Substitutions in a small binder against a plant gamma-glutamylcyclotransferase family protein

The binder covered a patch of strands on the target, a gamma-glutamylcyclotransferase family protein from Pentapetalae, along with the end of a helix and some acidic loops. Every structure and binding effect described here was computed, and none has been checked by experiment.

Target sequence: MVVDGGGADTVLIFTYGTLKQGFSNHSLMQDLIRRGDAAFVARCRTRDRHPLVCGPYRVPFLLDLAGSGERVWGEVYEVGREGLARMDELEGTGKGHYERRPIAVVADGEGERDDLAAEAYFAHPSYAMGLWRKSGEVGYEVYSSKEARGYVKRMDRPRNLTFLQQIDAFIAQSDS

Starting binder sequence: MREQLRAIQRTVARLLERHGLGPSSPDAPTVEIRFEDERWSVVFEAPVTRAMVAAMMAIRAALRGQVGPVQMQFRRRR

Co-folded model of the target and the binder:
């Protein structure tokens, strides 16, 4: 008998931004937990350095440029199939907003030998380097309430530009 | 209620043992099982290691099939 979908139906998701407890999109995670389709595992940080930067509207972006930036703090959740689909939709993976990719993380209080194989929503490669250069190649260790100050929820943003157009405009703006 | 609790305890114990986290292991978690607001919850007091996370994932999957949605938590041991 072939057994499909056992442990393979769930994924550990490392969240570093607005899906974290206390942030604007955490209600999605709370609903998944209530339905039994997700479970909080631990506060974690990335094993390797990754850039964490803010883009337009103080939206946080993790960049798949391992070795740059900082070891980033976040939260890990075990998420089931329905939850992954809802998170992929929120993160616009089908629209080229983010990509869900592997990342190694370490639970707070544990050593690197006990790293966890998780996935995170990284900025799409089409604009990631632009964001990194725009940041001055300086990343955050954490997206706390301080870094989130001025965050504008997606539904409250101007609708005259798409998500990607907003990023392009942000990258093109002169700092001087 | 008592019968469901015993069935949950047996499932948890079996899967912890399968993952090397049985009572004789120095890494065995403390486990607390509660029923609140018409929902079962399982709290592990243990380090968050690969083995413990794998066990938790297996336990959550098994209990979901047995008693429906289950809340799960880690609590750090002091």
């Amino acid at each position: 008998m072939v057994v499909d979908g056992g442990g393979a139906d769930t994924v550990l998701i490392f969240t570093y931004g607005t899906l974290k407890q206390g942030f604007s999109n955490h209600s999605l995670m709370q609903d998944l937990i209530r339905r039994g389709d997700a479970a909080f595992v631990a506060r974690c940080r990335t094993r390797d350095r990754h850039p964490l930067v803010c883009g337009p509207y103080r939206v946080p972006f993790l960049l798949d440029l391992a070795g740059s930036g900082e070891r980033v703090w976040g939260e890990v959740y075990e998420v089931g199939r329905e939850g992954l689909a809802r998170m992929d939709e929120l993160e616009g993976t089908g629209k080229g907003h983010y990509e869900r990719r592997p990342i190694a993380v370490v639970a707070d209080g544990e050593g690197e030998r006990d790293d966890l194989a998780a996935e995170a929503y990284f900025a799409h490669p089409s604009y990631a380097m632009g964001l990194w250069r725009k940041s001055g190649e300086v990343g955050y260790e954490v997206y706390s309430s301080k870094e989130a100050r001025g965050y504008v929820k997606r539904m409250d943003r101007p609708r005259n530009l798409t998500f990607l157009q907003q990023i392009d405009a942000f990258i093109a703006q002169s700092d001087s | 209620m008592r019968e469901q609790l015993r069935a949950i305890q047996r499932t948890v114990a079996r899967l912890l043992e399968r993952h090397g986290l049985g009572p004789s292991s120095p890494d065995a978690p403390t486990v607390e099982i509660r029923f609140e607001d018409e929902r079962w919850s399982v709290v592990f007091e243990a380090p968050v290691t690969r083995a413990m996370v794998a066990a938790m994932m297996a336990i959550r999957a098994a209990l979901r099939g047995q008693v429906g949605p289950v809340q799960m938590q880690f609590r750090r041991r002091r």

In the starting model, the binder's second helix lay across target Leu12, Glu78 and Leu116, while its third strand ran past target Val41. Each variant was built on and compared with the baseline, the best design up to that point.

Phe74Leu, in the binder's third strand, was expected to hurt binding. Leucine still rested against target Val41 and added a backbone hydrogen bond with target Phe40, but binder Met56 lost touch with target Glu78. The smaller side chain may have left this region less well filled.

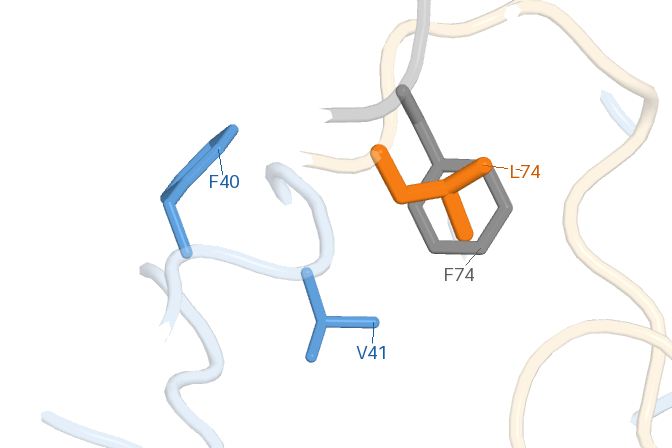
Phe74Leu beside target Phe40 and Val41, with the old side chain gray, the new one orange and target residues blue. Here and below, any dashes link polar atoms that lie close in one sampled model; a bond that most other predictions lack is treated as absent in the text.

Met1Arg, Met57Arg and Arg60His together were expected to help. Position 1 made no lasting contact either way. In the second helix, Arg57 kept methionine's packing against target Leu12 and Glu78 and added hydrogen bonds to Gly7 and Thr10. His60 retained the bond to the target's Gly36 backbone and replaced a salt bridge to Glu78 with a hydrogen bond. No single substitution could be credited, and all three entered the baseline.

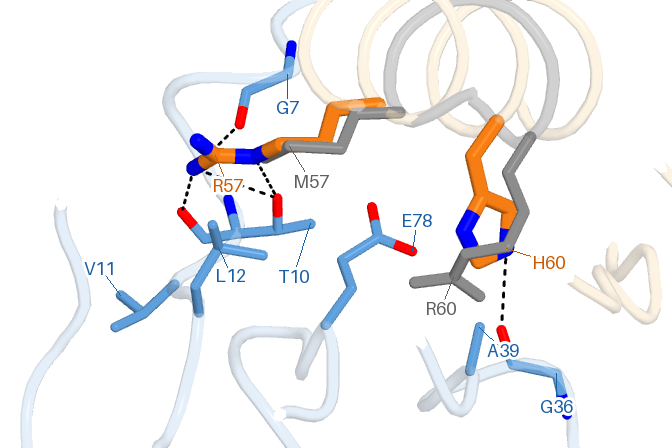
Arg60His and Met57Arg near target Gly7, Thr10, Leu12, Gly36 and Glu78.

Pairing Arg39Gln with Arg76Pro was expected to make little difference, and the baseline stood. Glutamine, in the second strand, preserved the hydrogen bond to the target's Arg34 backbone. Proline gave up a salt bridge to target Asp108, and other links to the acidic loops disappeared, perhaps offset by new contacts at target Ile33 and Arg35.

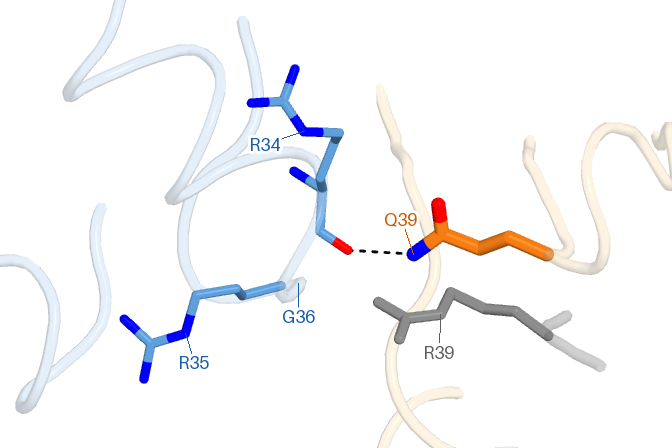
Arg39Gln beside target Arg34, Arg35 and Gly36.

No real change was expected from Arg39Tyr, Ala58Gly and Ala62Lys, which were also left behind. Tyrosine leaned on target Arg35 instead of bonding to Arg34, and the two helix positions had little contact to lose. Binder position 39 seemed tolerant of quite different side chains.

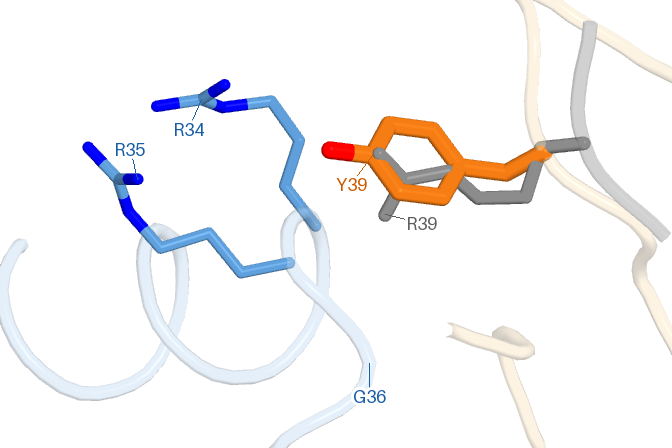
Arg39Tyr beside target Arg34, Arg35 and Gly36.

Met56Phe, in the second helix, was expected to help and was carried forward. Methionine had lain against target Glu78, whereas phenylalanine settled on Ala39. A rigid, nonpolar ring plausibly suited the surface over that small residue, enough to outweigh the loss of the salt bridge between binder Arg76 and target Asp108.

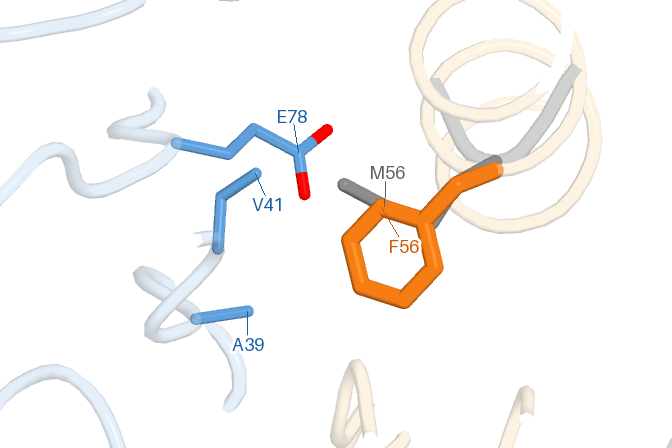
Met56Phe among target Ala39, Val41 and Glu78.

The combination of Arg57Met and Arg76Pro was expected to hurt. Methionine packed against target Thr10, Leu12 and Glu78 but lacked arginine's hydrogen bonds. Position 76 went from grazing an acidic loop to resting on target Ala42, and binder Arg50 lost its salt bridge to target Asp115. The cost could not be assigned to either substitution.

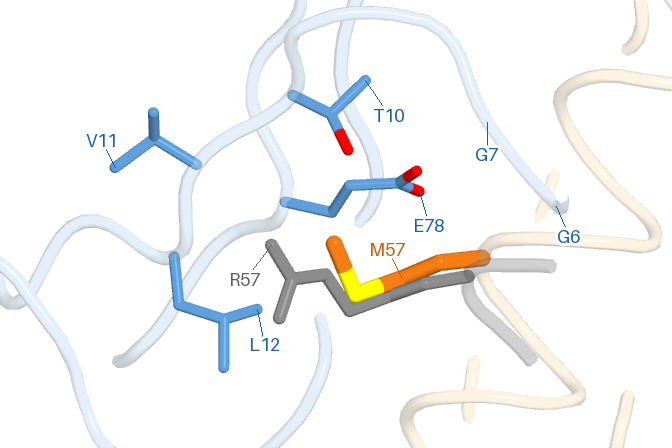
Arg57Met near target Gly7, Thr10, Leu12 and Glu78.

Thr49Ala, Phe56Ala and Arg57Phe were expected to hurt badly. The complex could not be modeled reliably, so there were no new contacts to read. Loop residue Thr49 had only brushed target Leu116, which made the loss of the ring over target Ala39 and the stiff replacement for Arg57 the likelier causes.

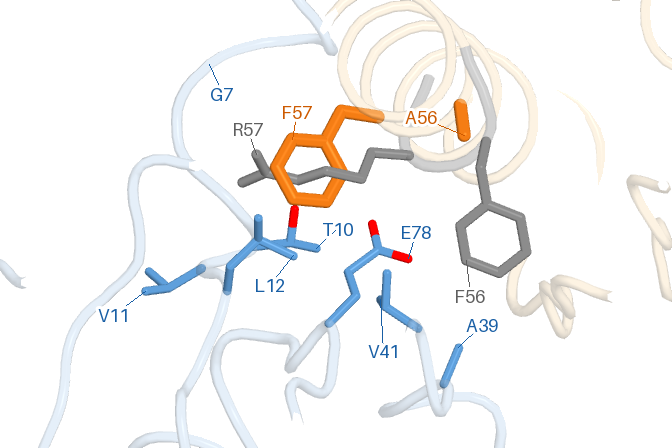
Arg57Phe and Phe56Ala near target Thr10, Leu12, Ala39, Val41 and Glu78.

Arg50Trp, Arg64Glu and Arg77Ala were also expected to hurt considerably. At one end of the second helix, tryptophan made a backbone hydrogen bond to target Asp114 but lost arginine's salt bridge to Asp115. At the other, Glu64 put a negative charge beside target Asp37, formerly a salt bridge partner. Position 77 stayed out of contact. Poorer charge matching was a reasonable explanation.

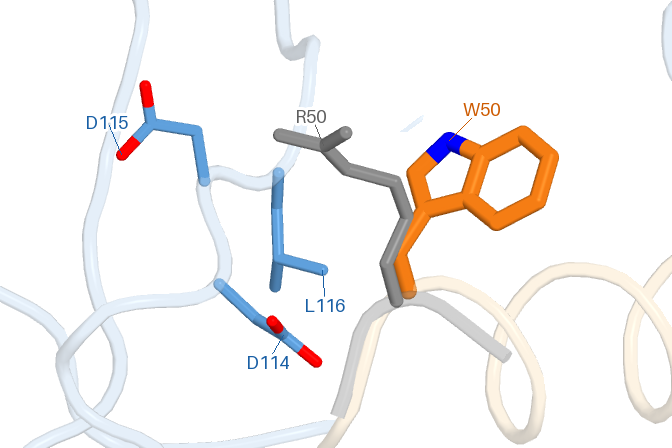
Arg50Trp beside target Asp114, Asp115 and Leu116.

With Ala54Pro, Gln71His and Phe74Tyr, the expected harm was large. Tyrosine only skimmed target Val41, where phenylalanine had packed, and His71 remained peripheral. Pro54 made no steady contact, but proline lacks the backbone hydrogen a helix needs and may have distorted it. Nearby, binder Val48 slipped off target Ala42 and Ala107, and binder Arg50 lost its salt bridge.

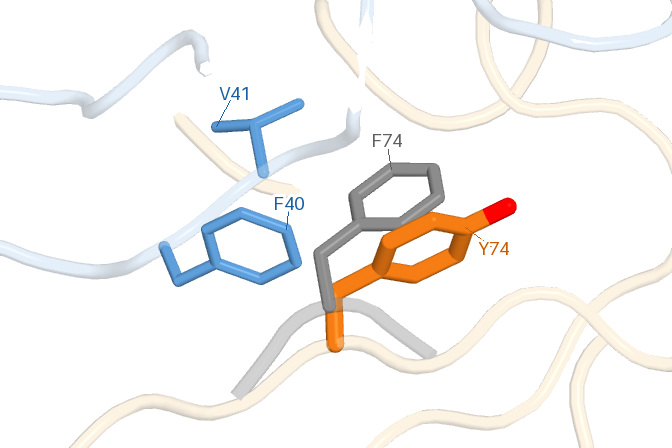
Phe74Tyr beside target Phe40 and Val41.

A variant with Arg57Asn, Ala61Leu and Phe74Leu was expected to hurt binding severely. It gave no trustworthy placement on the target. Asparagine may have been too short to cover target Leu12 and Glu78, and Leu61 may have crowded the target's loop at Gly6, which alanine had just reached.

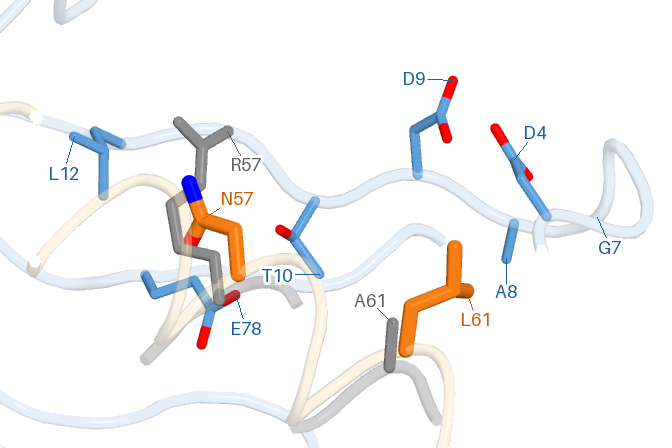
Arg57Asn and Ala61Leu near target Asp4, Gly7, Thr10, Leu12 and Glu78.

Arg78His, at the binder's C-terminus, was expected to be neutral and was not kept. Histidine dropped the salt bridge to target Glu110, but binder Arg76 took it over, suggesting that the neighboring arginine could cover for the loss.

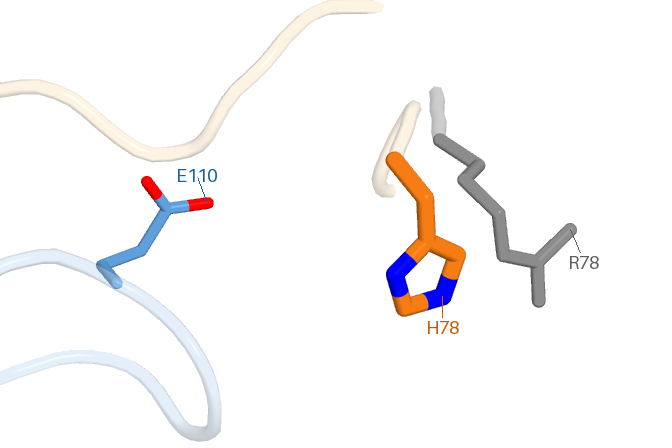
Arg78His near target Glu110.

Phe74Leu with Arg78Met was expected to help, and both joined the baseline. Leucine again touched target Val41 and formed the backbone hydrogen bond with Phe40. Met78 let go of target Glu110, while binder Arg76 paired with target Asp108 and binder Phe56 extended onto target Val41. Phe74Leu alone had been unfavorable when position 56 was methionine, so the ring there may now have filled space that leucine freed. Arg78Met could also have contributed.

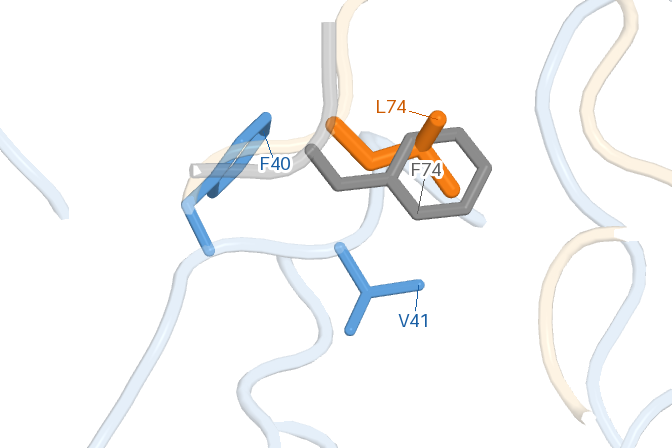
Phe74Leu beside target Phe40 and Val41.

Together, Arg50Tyr and Arg57Tyr were expected to do substantial harm. No dependable binding arrangement emerged. The arginines had engaged target Asp114 and Asp115, and Thr10, Leu12 and Glu78, respectively, and tyrosine probably lacked the charge or flexibility to replace them.

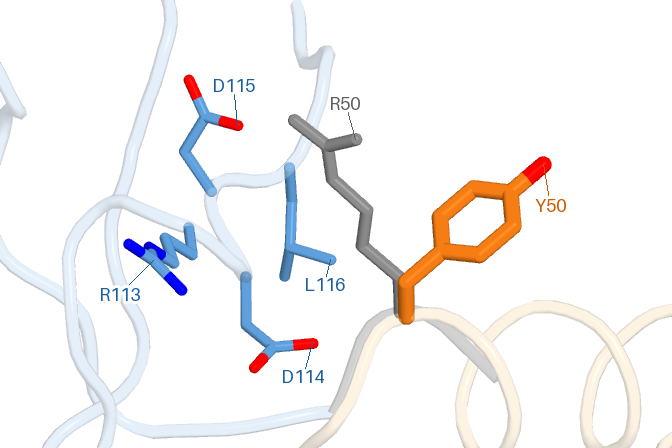
Arg50Tyr near target Arg113, Asp114, Asp115 and Leu116, with the variant laid onto the baseline's pose.

Val53Ile, Pro69Arg and Gln71Asn were expected to hurt markedly. Isoleucine, in the second helix, kept contact with target Val41 and Leu116 but lost Leu12. Arg69 lay against the like-charged target Arg35, and the shorter Asn71 no longer packed against target Arg34. Binder Thr49 and Arg64 also lost contacts, hinting that the whole helix sat less well.

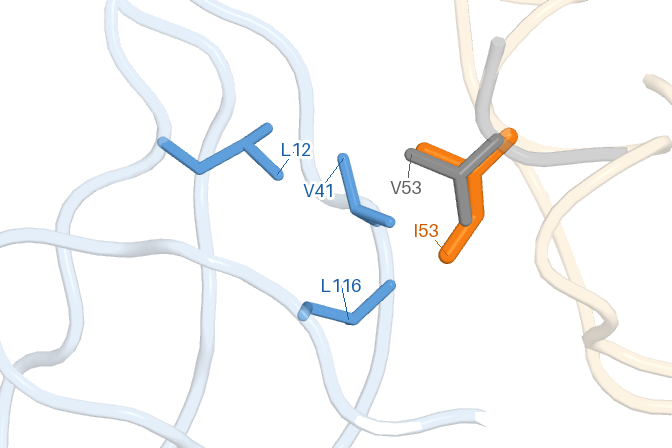
Val53Ile among target Leu12, Val41 and Leu116.

On its own, Arg57Met was expected to neither help nor hurt, so arginine stayed. Methionine gave up the hydrogen bonds to target Thr10 but packed against Thr10, Leu12 and Glu78. In this baseline, a long, flexible side chain apparently mattered more than its charge or hydrogen bonds.

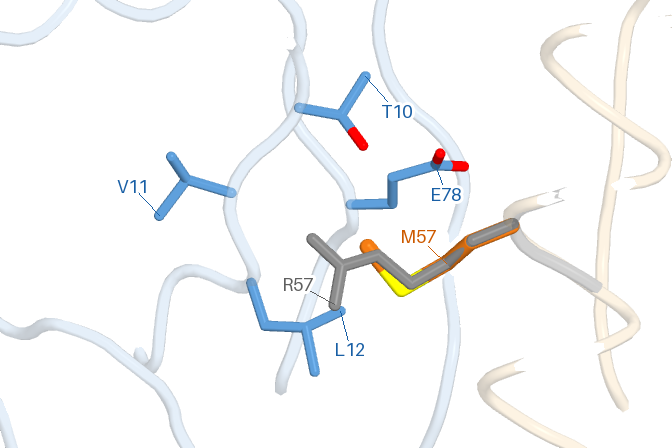
Arg57Met near target Thr10, Val11, Leu12 and Glu78.

The best design carried Met1Arg, Met56Phe, Met57Arg, Arg60His, Phe74Leu and Arg78Met. It was predicted to be far better than the starting binder, with a confidently modeled interface.

Final binder sequence: RREQLRAIQRTVARLLERHGLGPSSPDAPTVEIRFEDERWSVVFEAPVTRAMVAAFRAIHAALRGQVGPVQMQLRRRM

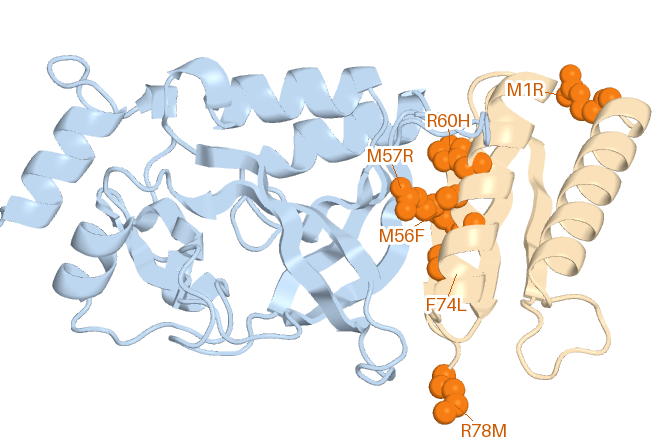
The final complex, with the target pale blue, the binder pale orange and side chains that differ from the start as orange spheres.

Overall, the predictions favored a nonpolar center: binder Val53 against target Leu12, Val41 and Leu116, Phe56 over target Ala39 and Val41, and, in that setting, Leu74 beside target Phe40 and Val41. Position 57 suited a long, flexible arginine or methionine across target Leu12 and Glu78. Around the center, the favored design placed Arg50 at target Asp115, His60 and Arg64 at the target's Gly36 backbone, and Arg76 at target Asp108, while binder position 39 appeared forgiving. The choices to avoid, although seen only in combinations, were aromatic residues at binder positions 50 and 57, short side chains at 56 and 57, proline within the second helix, and negative charge facing target Asp37.